Substitutions in a minibinder designed against a PadR-domain protein

The target is a PadR N-terminal domain-containing transcription regulator from the TACK group, possibly a single domain of it: MRPPEDPLVSFVRGSYRLIILSLLESSVMHGYQILKTLERITGQKPKISTLYSILKDMERNGFLASRMEETRRIYRLTEKGRKVLNEFRSRIGEGAFRILEVILTPRASSP

The 77-residue minibinder starts as: DFEEYVEMLIDFAEWAKEDNDEEGLREVRRHVRHAARYLRQANKDDPEARRKILRVLEVLGEFDGVDPDELIAALEQ

Folding the sequences together gives this model.
């Protein structure tokens, strides 16, 4: 059994799927480009095995599609993936903002 | 899918090499070692998977045309 991970690491890993949907909204990307972009955005480098599992799962569920382009596999957002991203932004995004507001707002100590 | 996973390793190795990402190359090396061991133990008659593993090792600069069994032994270092 793995030891409990740092809460920051858990939070960051939980964000990968939504970040990936957002990144692919405007362009196709290779797996390595996704990995490096996730590292740049989150400050933590995903494990290759973790990213592979996430990409495969998202493709299996129809949120992404991939194809070979020359020697490299590229990923693109599907219509289903776009709909999920839009639903998040319109319905769940308000809740996400409230969650982040609680976390990011310093609170004064109370005697 | 094992073959698809190894294709992803090829992609990562090529891009990491171009980007001079030594940590990325070390991670790919660990994964290709595991993949080579799995192929040897589970199915030595998969020429397509073997070819792709050798491709990763070529990108890493560690392949010199040796037999896959020798590659597995070398990767265990």
């Amino acid at each position: 059994m793995r030891p409990p991970e740092d809460p920051l690491v858990s939070f960051v890993r939980g964000s990968y799927r939504l970040i990936i949907l957002s990144l692919l909204e405007s362009s196709v990307m290779h797996g390595y480009q996704i990995l490096k972009t996730l590292e740049r955005i989150t400050g933590q480098k995903p494990k290759i095995s973790t990213l592979y599992s996430i990409l495969k799962d998202m493709e299996r569920n129809g949120f992404l599609a991939s194809r070979m382009e020359e020697t490299r596999r590229i990923y693109r957002l599907t219509e289903k993936g776009r709909k999920v991203l839009n639903e998040f932004r319109s319905r769940i995004g308000e809740g996400a903002f409230r969650i982040l507001e609680v976390i990011l707002t310093p609170r004064a100590s109370s005697p | 899918d094992f073959e698809e996973y190894v294709e992803m390793l090829i992609d990562f190795a090529e891009w990491a090499k171009e980007d001079n990402d030594e940590e990325g190359l070390r991670e790919v090396r660990r994964h290709v070692r595991h993949a080579a061991r799995y192929l040897r133990q589970a199915n030595k008659d998969d020429p397509e998977a073997r070819r792709k593993i050798l491709r990763v090792l070529e990108v890493l600069g560690e392949f010199d045309g040796v037999d896959p069994d020798e590659l597995i032994a070398a990767l265990e270092q």

The target site combines helical residues (including Y32, L35, I48 and Y52), strand residues (M68, R72 and R73) and loop residues (H30, K45 and T71). The binder's first helix lays Y5, M8, F12 and W15 against this surface, while its acidic E7, D11, E14 and E18 pair with the target's arginines. Its second helix reaches target I48 through E27 and H31. All structures and binding effects here come from computation, not measurement. Substitutions are always in the binder, and each step is compared with the parent sequence, the best design up to that point.

With E14N/E23D in step 1, the binder is predicted to bind the target much as before. N14 gives up the salt bridge to target R72, and position 23 only grazes target K45 with either acid. The salt bridge appears dispensable here, perhaps because binder D11 and E18 also pair with R72. The parent sequence is kept.

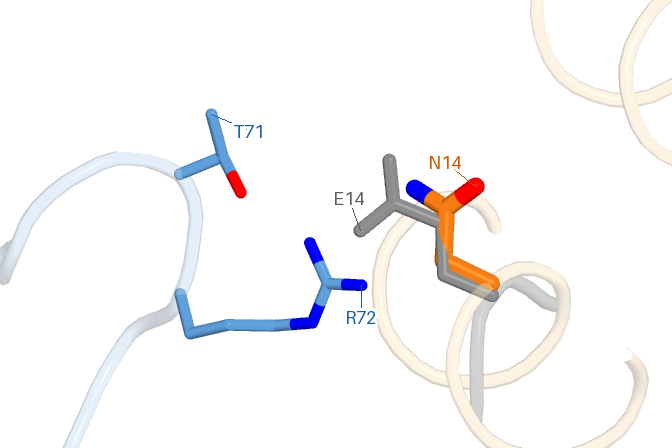
E14N near target T71 and R72, with the old side chain in gray, the new one in orange and target residues in blue. Throughout, dashed lines are the polar contacts of just the one model drawn; the text goes by what most predictions agree on, which may be fewer bonds.

In step 2, M8L/H31F is predicted to bind worse than the parent sequence and is dropped. M8 originally rests on target I48 and Y52, and H31 on I48 and S49. The variant cannot be placed reliably on the target, so neither the branched leucine nor the larger ring can be singled out.

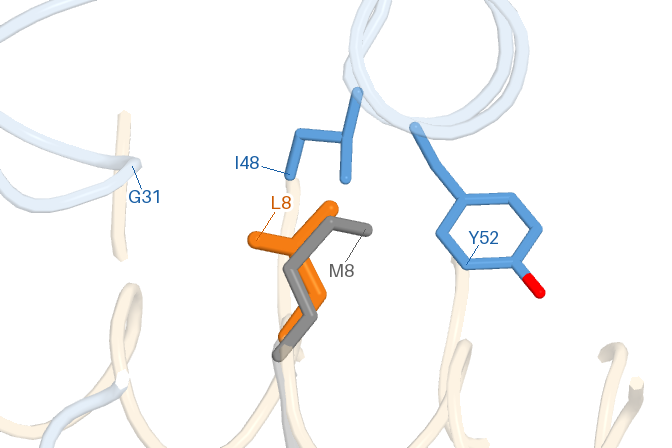
M8L with target G31, I48 and Y52.

If D1S/Y5F/F12L were made, as in step 3, binding would be expected to be compromised. In the parent sequence, binder residues 1 and 5 engage target Y52, and F12 lies against target Y32, L35 and I48. The variant's binding geometry is uncertain, leaving the cause open, and it is set aside.

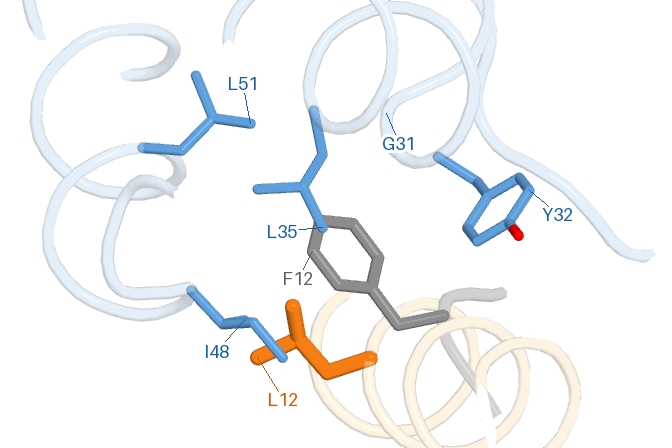
F12L with target Y32, L35 and I48.

The step 4 variant, Y5F/F12L/H34Q, is computed to destabilize binding and is also discarded. H34 has no lasting target contact to lose, and again no dependable complex emerges. Y5F/F12L, shared with the previous step, may suit this background poorly, although the two substitutions are not separated.

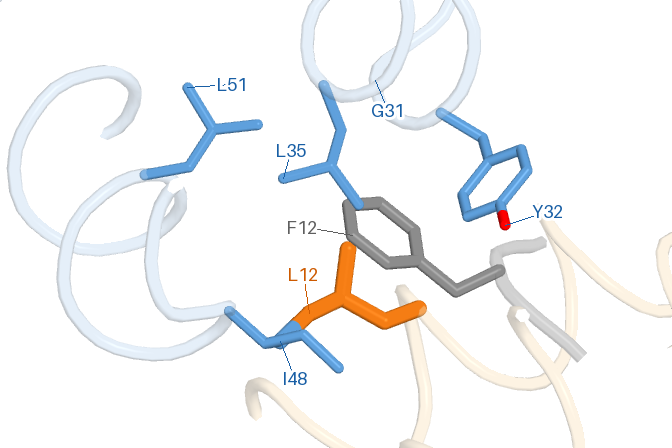
F12L among target G31, Y32, L35, I48 and L51.

With D1W/E18D in step 5, the binder is predicted to bind less avidly, so the parent sequence stands. D1 hydrogen-bonds to target Y52 through its backbone, and E18 forms a salt bridge with target R72. A shorter acid might not reach the arginine, but the model is too uncertain to show this.

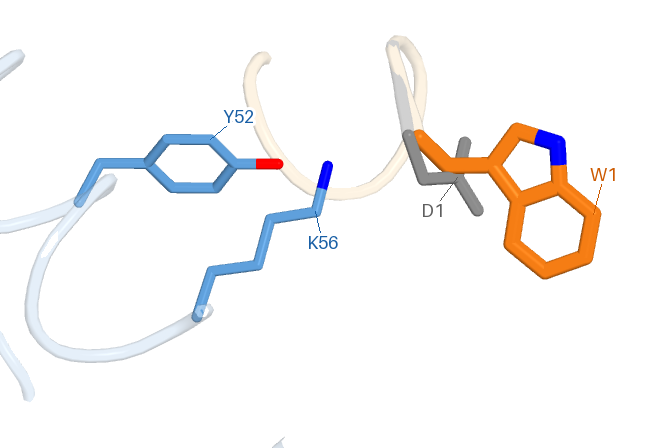
D1W with target Y52 and K56.

Against the parent sequence, E7H/F12Y/E14G in step 6 is expected to bind worse and is not retained. It removes acids that pair with target R73 and R72 and adds a hydroxyl to a ring in largely nonpolar surroundings. Any of these could be costly, and no trustworthy arrangement is available to distinguish them.

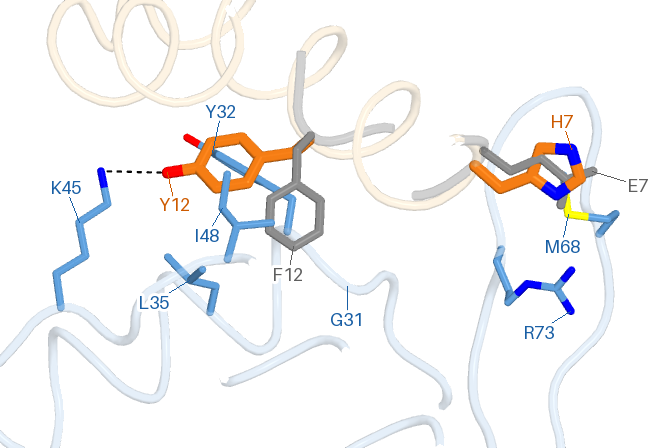
F12Y and E7H with target Y32, L35, I48, M68 and R73.

If E4Q/L9K were introduced, as in step 7, predicted binding would suffer. E4 only brushes target Y52, and L9 target I48, so the existing contacts do not explain the result. The variant has no well-defined placement and is dropped.

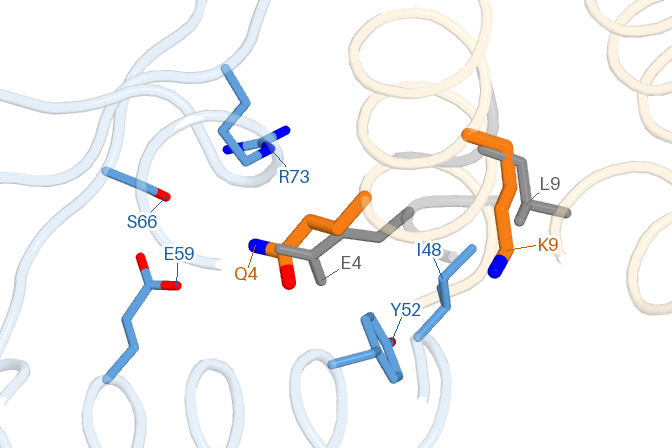
E4Q and L9K, laid onto the earlier design's pose, with target I48, Y52 and R73.

The step 8 variant, F12L/W15G, is predicted to stabilize binding greatly. L12 still meets target Y32 and I48 but leaves L35, while G15 retains only slight contact with Y32 and R72, against which the tryptophan had packed. Elsewhere, binder M8 gains target L51, and binder D11 gains hydrogen bonds to the target G31 backbone and, through its own backbone, to R72.

Removing bulk plausibly lets the first helix settle closer to the target. F12L appeared in poorer variants that kept W15, which hints that the glycine matters, but neither substitution is tested alone. Both enter the parent sequence.

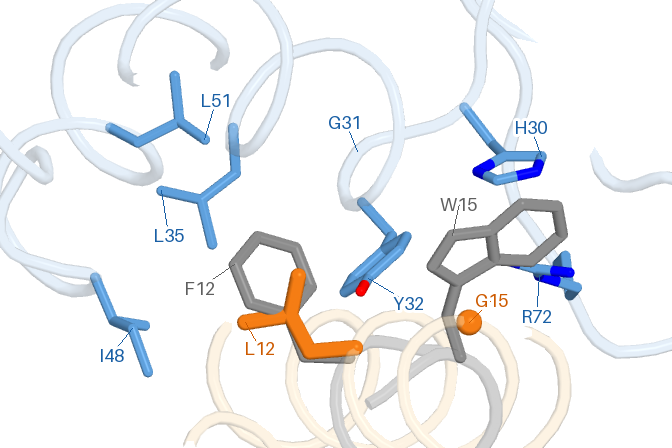
F12L and W15G with target G31, Y32, L35, I48 and R72.

With Y5K/E23V in step 9, the binder is expected to bind less avidly. In the new parent sequence, Y5 covers target I48, S49 and Y52, whereas K5 holds no stable contact, and V23 loses a marginal one with target K45. Binder M8 picks up I48, but the D1 and D11 backbone hydrogen bonds and the E14 salt bridge disappear. The ring at position 5 probably helps seat the whole helix, and the variant is discarded.

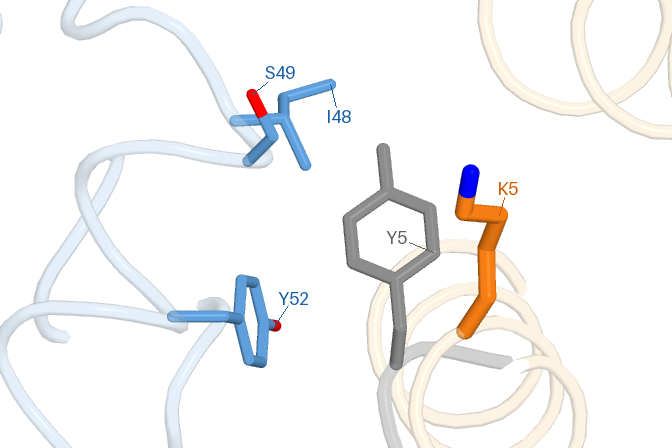
Y5K with target I48, S49 and Y52.

Relative to the parent sequence, E4R/Y5F/L12R in step 10 is predicted to bind far worse and is rejected. R4 trades a salt bridge with target K56 for one with E59 but approaches target R73. R12 reaches target L35 yet brings its positive charge near K45. F5 keeps only target Y52, and binder D21 loses its hydrogen bond to target Y32. Repulsion from this basic surface may outweigh the extra packing gained by binder M8 and D11.

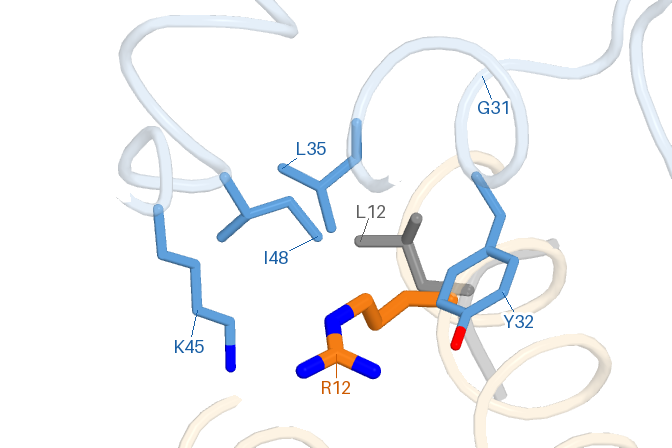
L12R with target Y32, L35, K45 and I48.

If G24V/H34E were made, as in step 11, computed binding would be about the same. V24 adds packing against target Y32 and L35, while position 34 stays out of steady contact. Binder E23 now lies against target K45 but also near the like-charged E39, which may offset the gain. The parent sequence is unchanged.

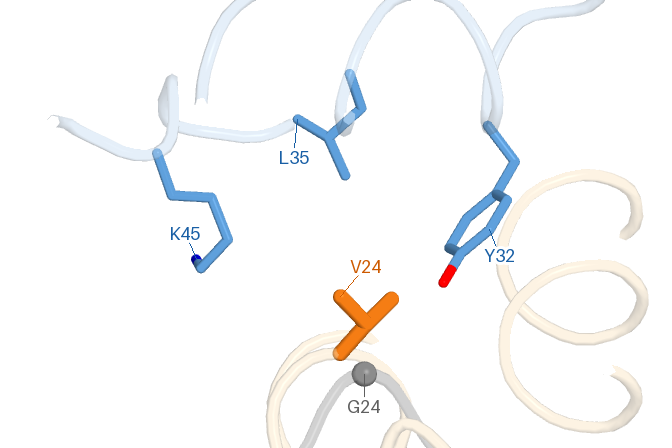
G24V with target Y32, L35 and K45.

The step 12 variant, E14G/E27H, is computed to destabilize binding severely and is dropped. G14 forfeits a hydrogen bond to target T71 along with packing and charge pairing at R72. H27 still touches target K45 and I48 but forms no salt bridge with the lysine. Binder D11 gains packing on R72 while losing its backbone hydrogen bond there. Weakening polar anchors on both helices at once is a plausible cause.

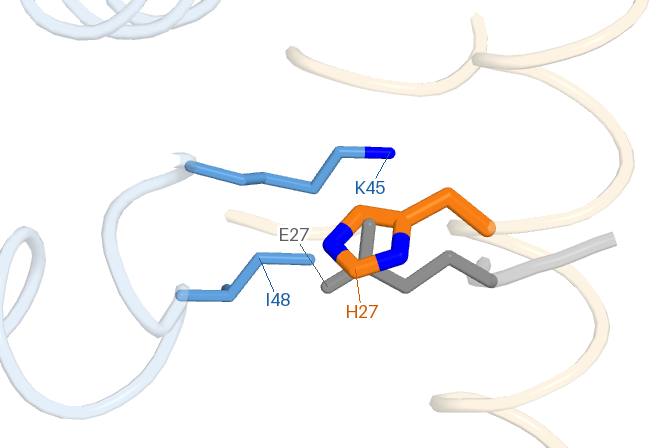
E27H with target K45 and I48.

With D11E/E23D in step 13, the binder is predicted to hold the target less tightly. D11 hydrogen-bonds to the backbone of target G31 and Y32 and engages R72 by both a salt bridge and a backbone hydrogen bond. E11 replaces these with a hydrogen bond to target H30 and packing on R72. Since D23 stays peripheral, the likely problem is that glutamate is too long for this polar niche. D11 and E23 are kept.

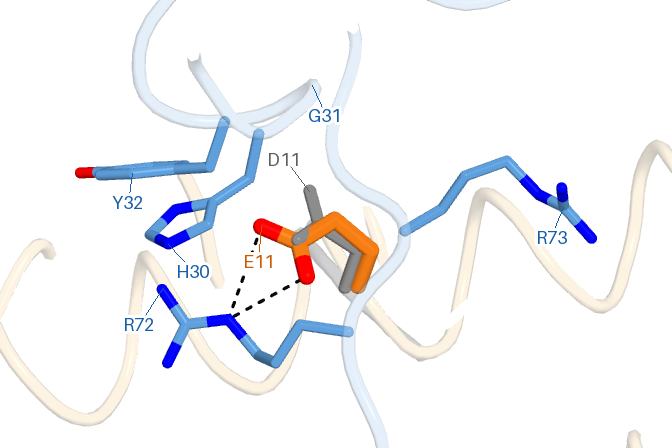
D11E with target H30, G31, Y32 and R72.

Compared with the parent sequence, G15A/E27T in step 14 is expected to bind far worse and is set aside. Alanine adds a methyl group near target Y32 and R72, and threonine cannot reproduce the E27 salt bridge to target K45. Crowding and lost charge pairing are both possible, but the variant's position on the target is unresolved.

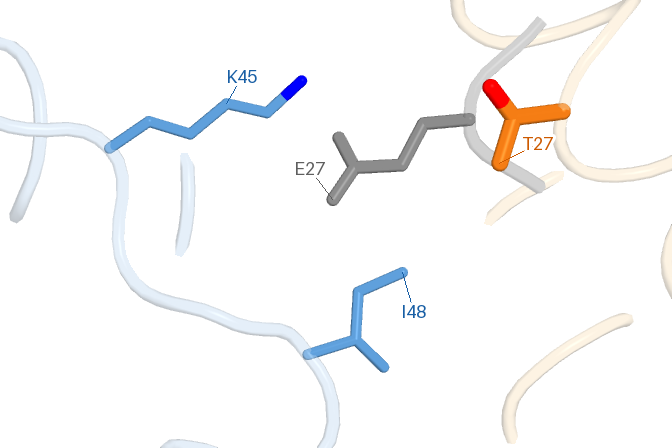
E27T with target K45 and I48.

If L9Q/G15F were made, as in step 15, predicted binding would be badly compromised. Glutamine replaces a leucine that now rests on target I48, and phenylalanine restores bulk at position 15. No reliable complex is obtained, though the result is consistent with the helix needing room beside target Y32 and R72. Neither substitution is retained.

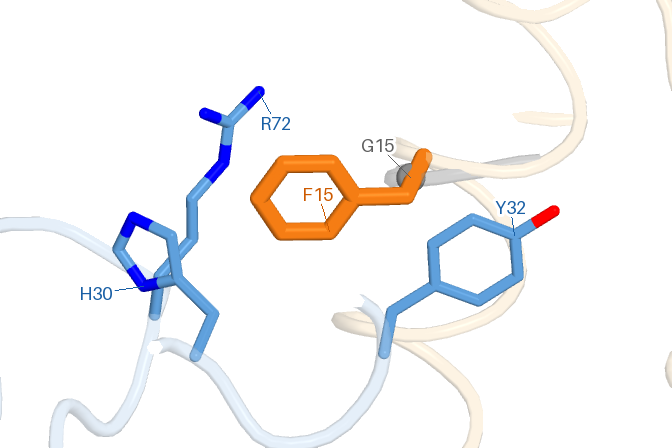
G15F with target H30, Y32 and R72.

The step 16 variant, D1S/Y5F/R55I, is predicted to stabilize binding and becomes the parent sequence. S1 preserves the backbone hydrogen bond to target Y52, and F5 preserves packing on I48, S49 and Y52, suggesting that the tyrosine hydroxyl is unnecessary. Position 55, in the third helix, has no persistent target contact either way. Binder D11 adds packing against target G31 and R72, a gain that cannot be assigned to one substitution. D1S/Y5F was also part of step 3, so its value may depend on the surrounding sequence.

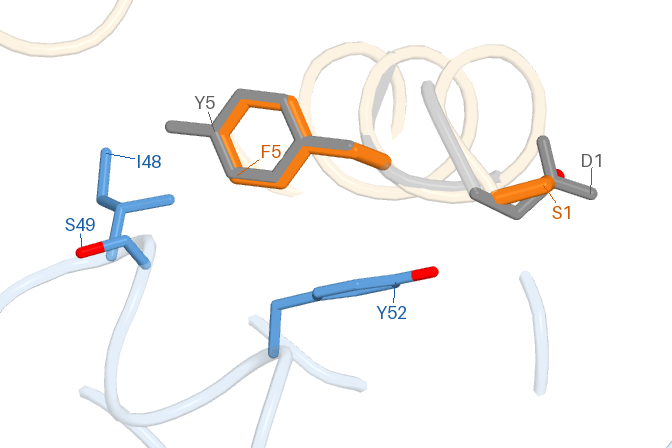
Y5F and D1S with target I48, S49 and Y52.

With E4R/L9M/E14L in step 17, the binder is computed to bind less avidly. R4 again exchanges target K56 for E59 and sits near the positive R73. M9 only skims target I48, and L14 keeps R72 but cannot hydrogen-bond to T71. Binder F5 also loses target I48 and S49, and M8 loses L51. The nonpolar contacts appear to loosen together, and the variant is discarded.

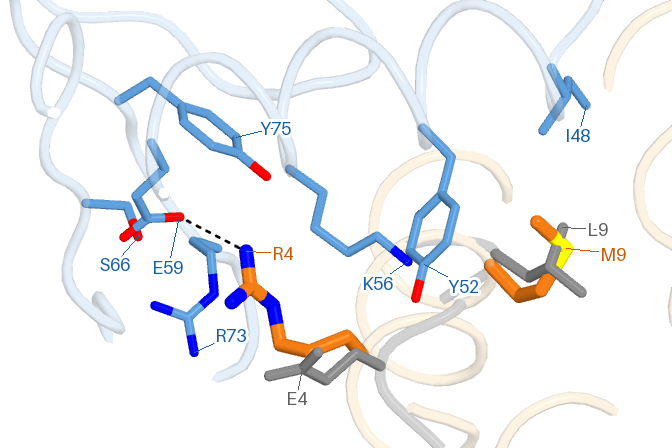
E4R and L9M with target I48, Y52, K56, E59 and R73.

Against the parent sequence, E14T/H31D in step 18 is predicted to bind about equally well and is not adopted. T14 keeps packing on target R72 without the T71 hydrogen bond, and D31 largely withdraws from target I48. Binder D11 loses packing on target G31, but binder E27 gains a hydrogen bond to the I48 backbone, which may compensate.

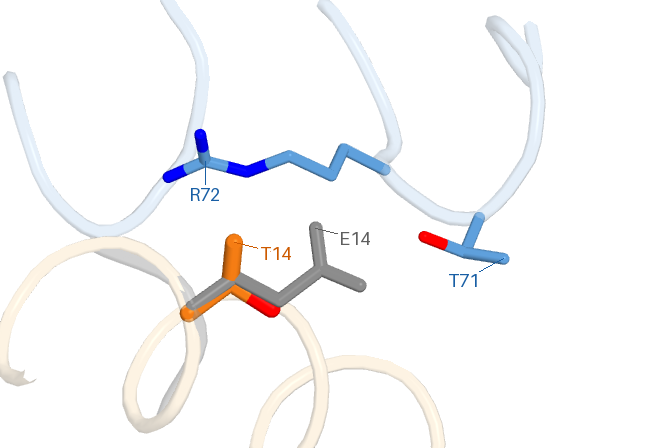
E14T with target T71 and R72.

If E4G/E76S were made, as in step 19, binding would be expected to improve. G4 gives up packing on target Y52 and the salt bridge with K56, while position 76, in the fourth helix, has no sustained target contact before or after. These contacts do not explain the improvement. Both substitutions are carried forward.

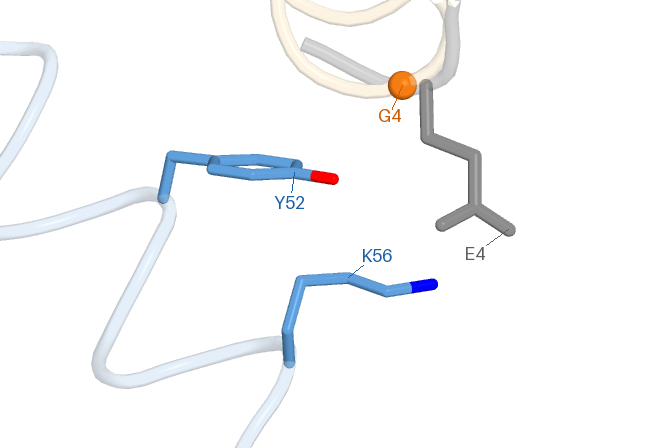
E4G with target Y52 and K56.

The best design overall carries D1S/E4G/Y5F/F12L/W15G/R55I/E76S, has a confidently modelled interface and is predicted to bind far better than the starting design. Its sequence is: SFEGFVEMLIDLAEGAKEDNDEEGLREVRRHVRHAARYLRQANKDDPEARRKILIVLEVLGEFDGVDPDELIAALSQ

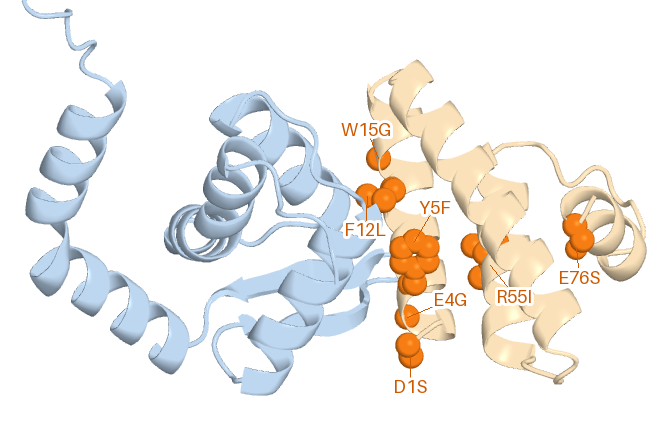
The final complex, with the target in pale blue, the binder in pale orange and side chains that differ from the start as orange spheres.

The predictions favor a closely seated first helix with nonpolar side chains facing target Y32, I48, L51 and Y52: an aromatic ring at binder position 5, methionine at 8, leucines at 9 and 12, and glycine leaving room at 15. Around these, they favor acids matched to the basic surface. D11 fits against the target G31 and Y32 backbone and R72, E7 pairs with R73, E18 with R72, D21 with K36, and E27 with K45. Positions 14 and 31 appear more tolerant, and position 4 does not need its salt bridge.

The predictions disfavor variants with positive charge at positions 4, 5, 9 or 12, a longer acid at 11, a side chain restored at 15, or loss of the acid at 27. Because every step combines substitutions, these preferences are inferences about individual positions and may shift with the rest of the sequence.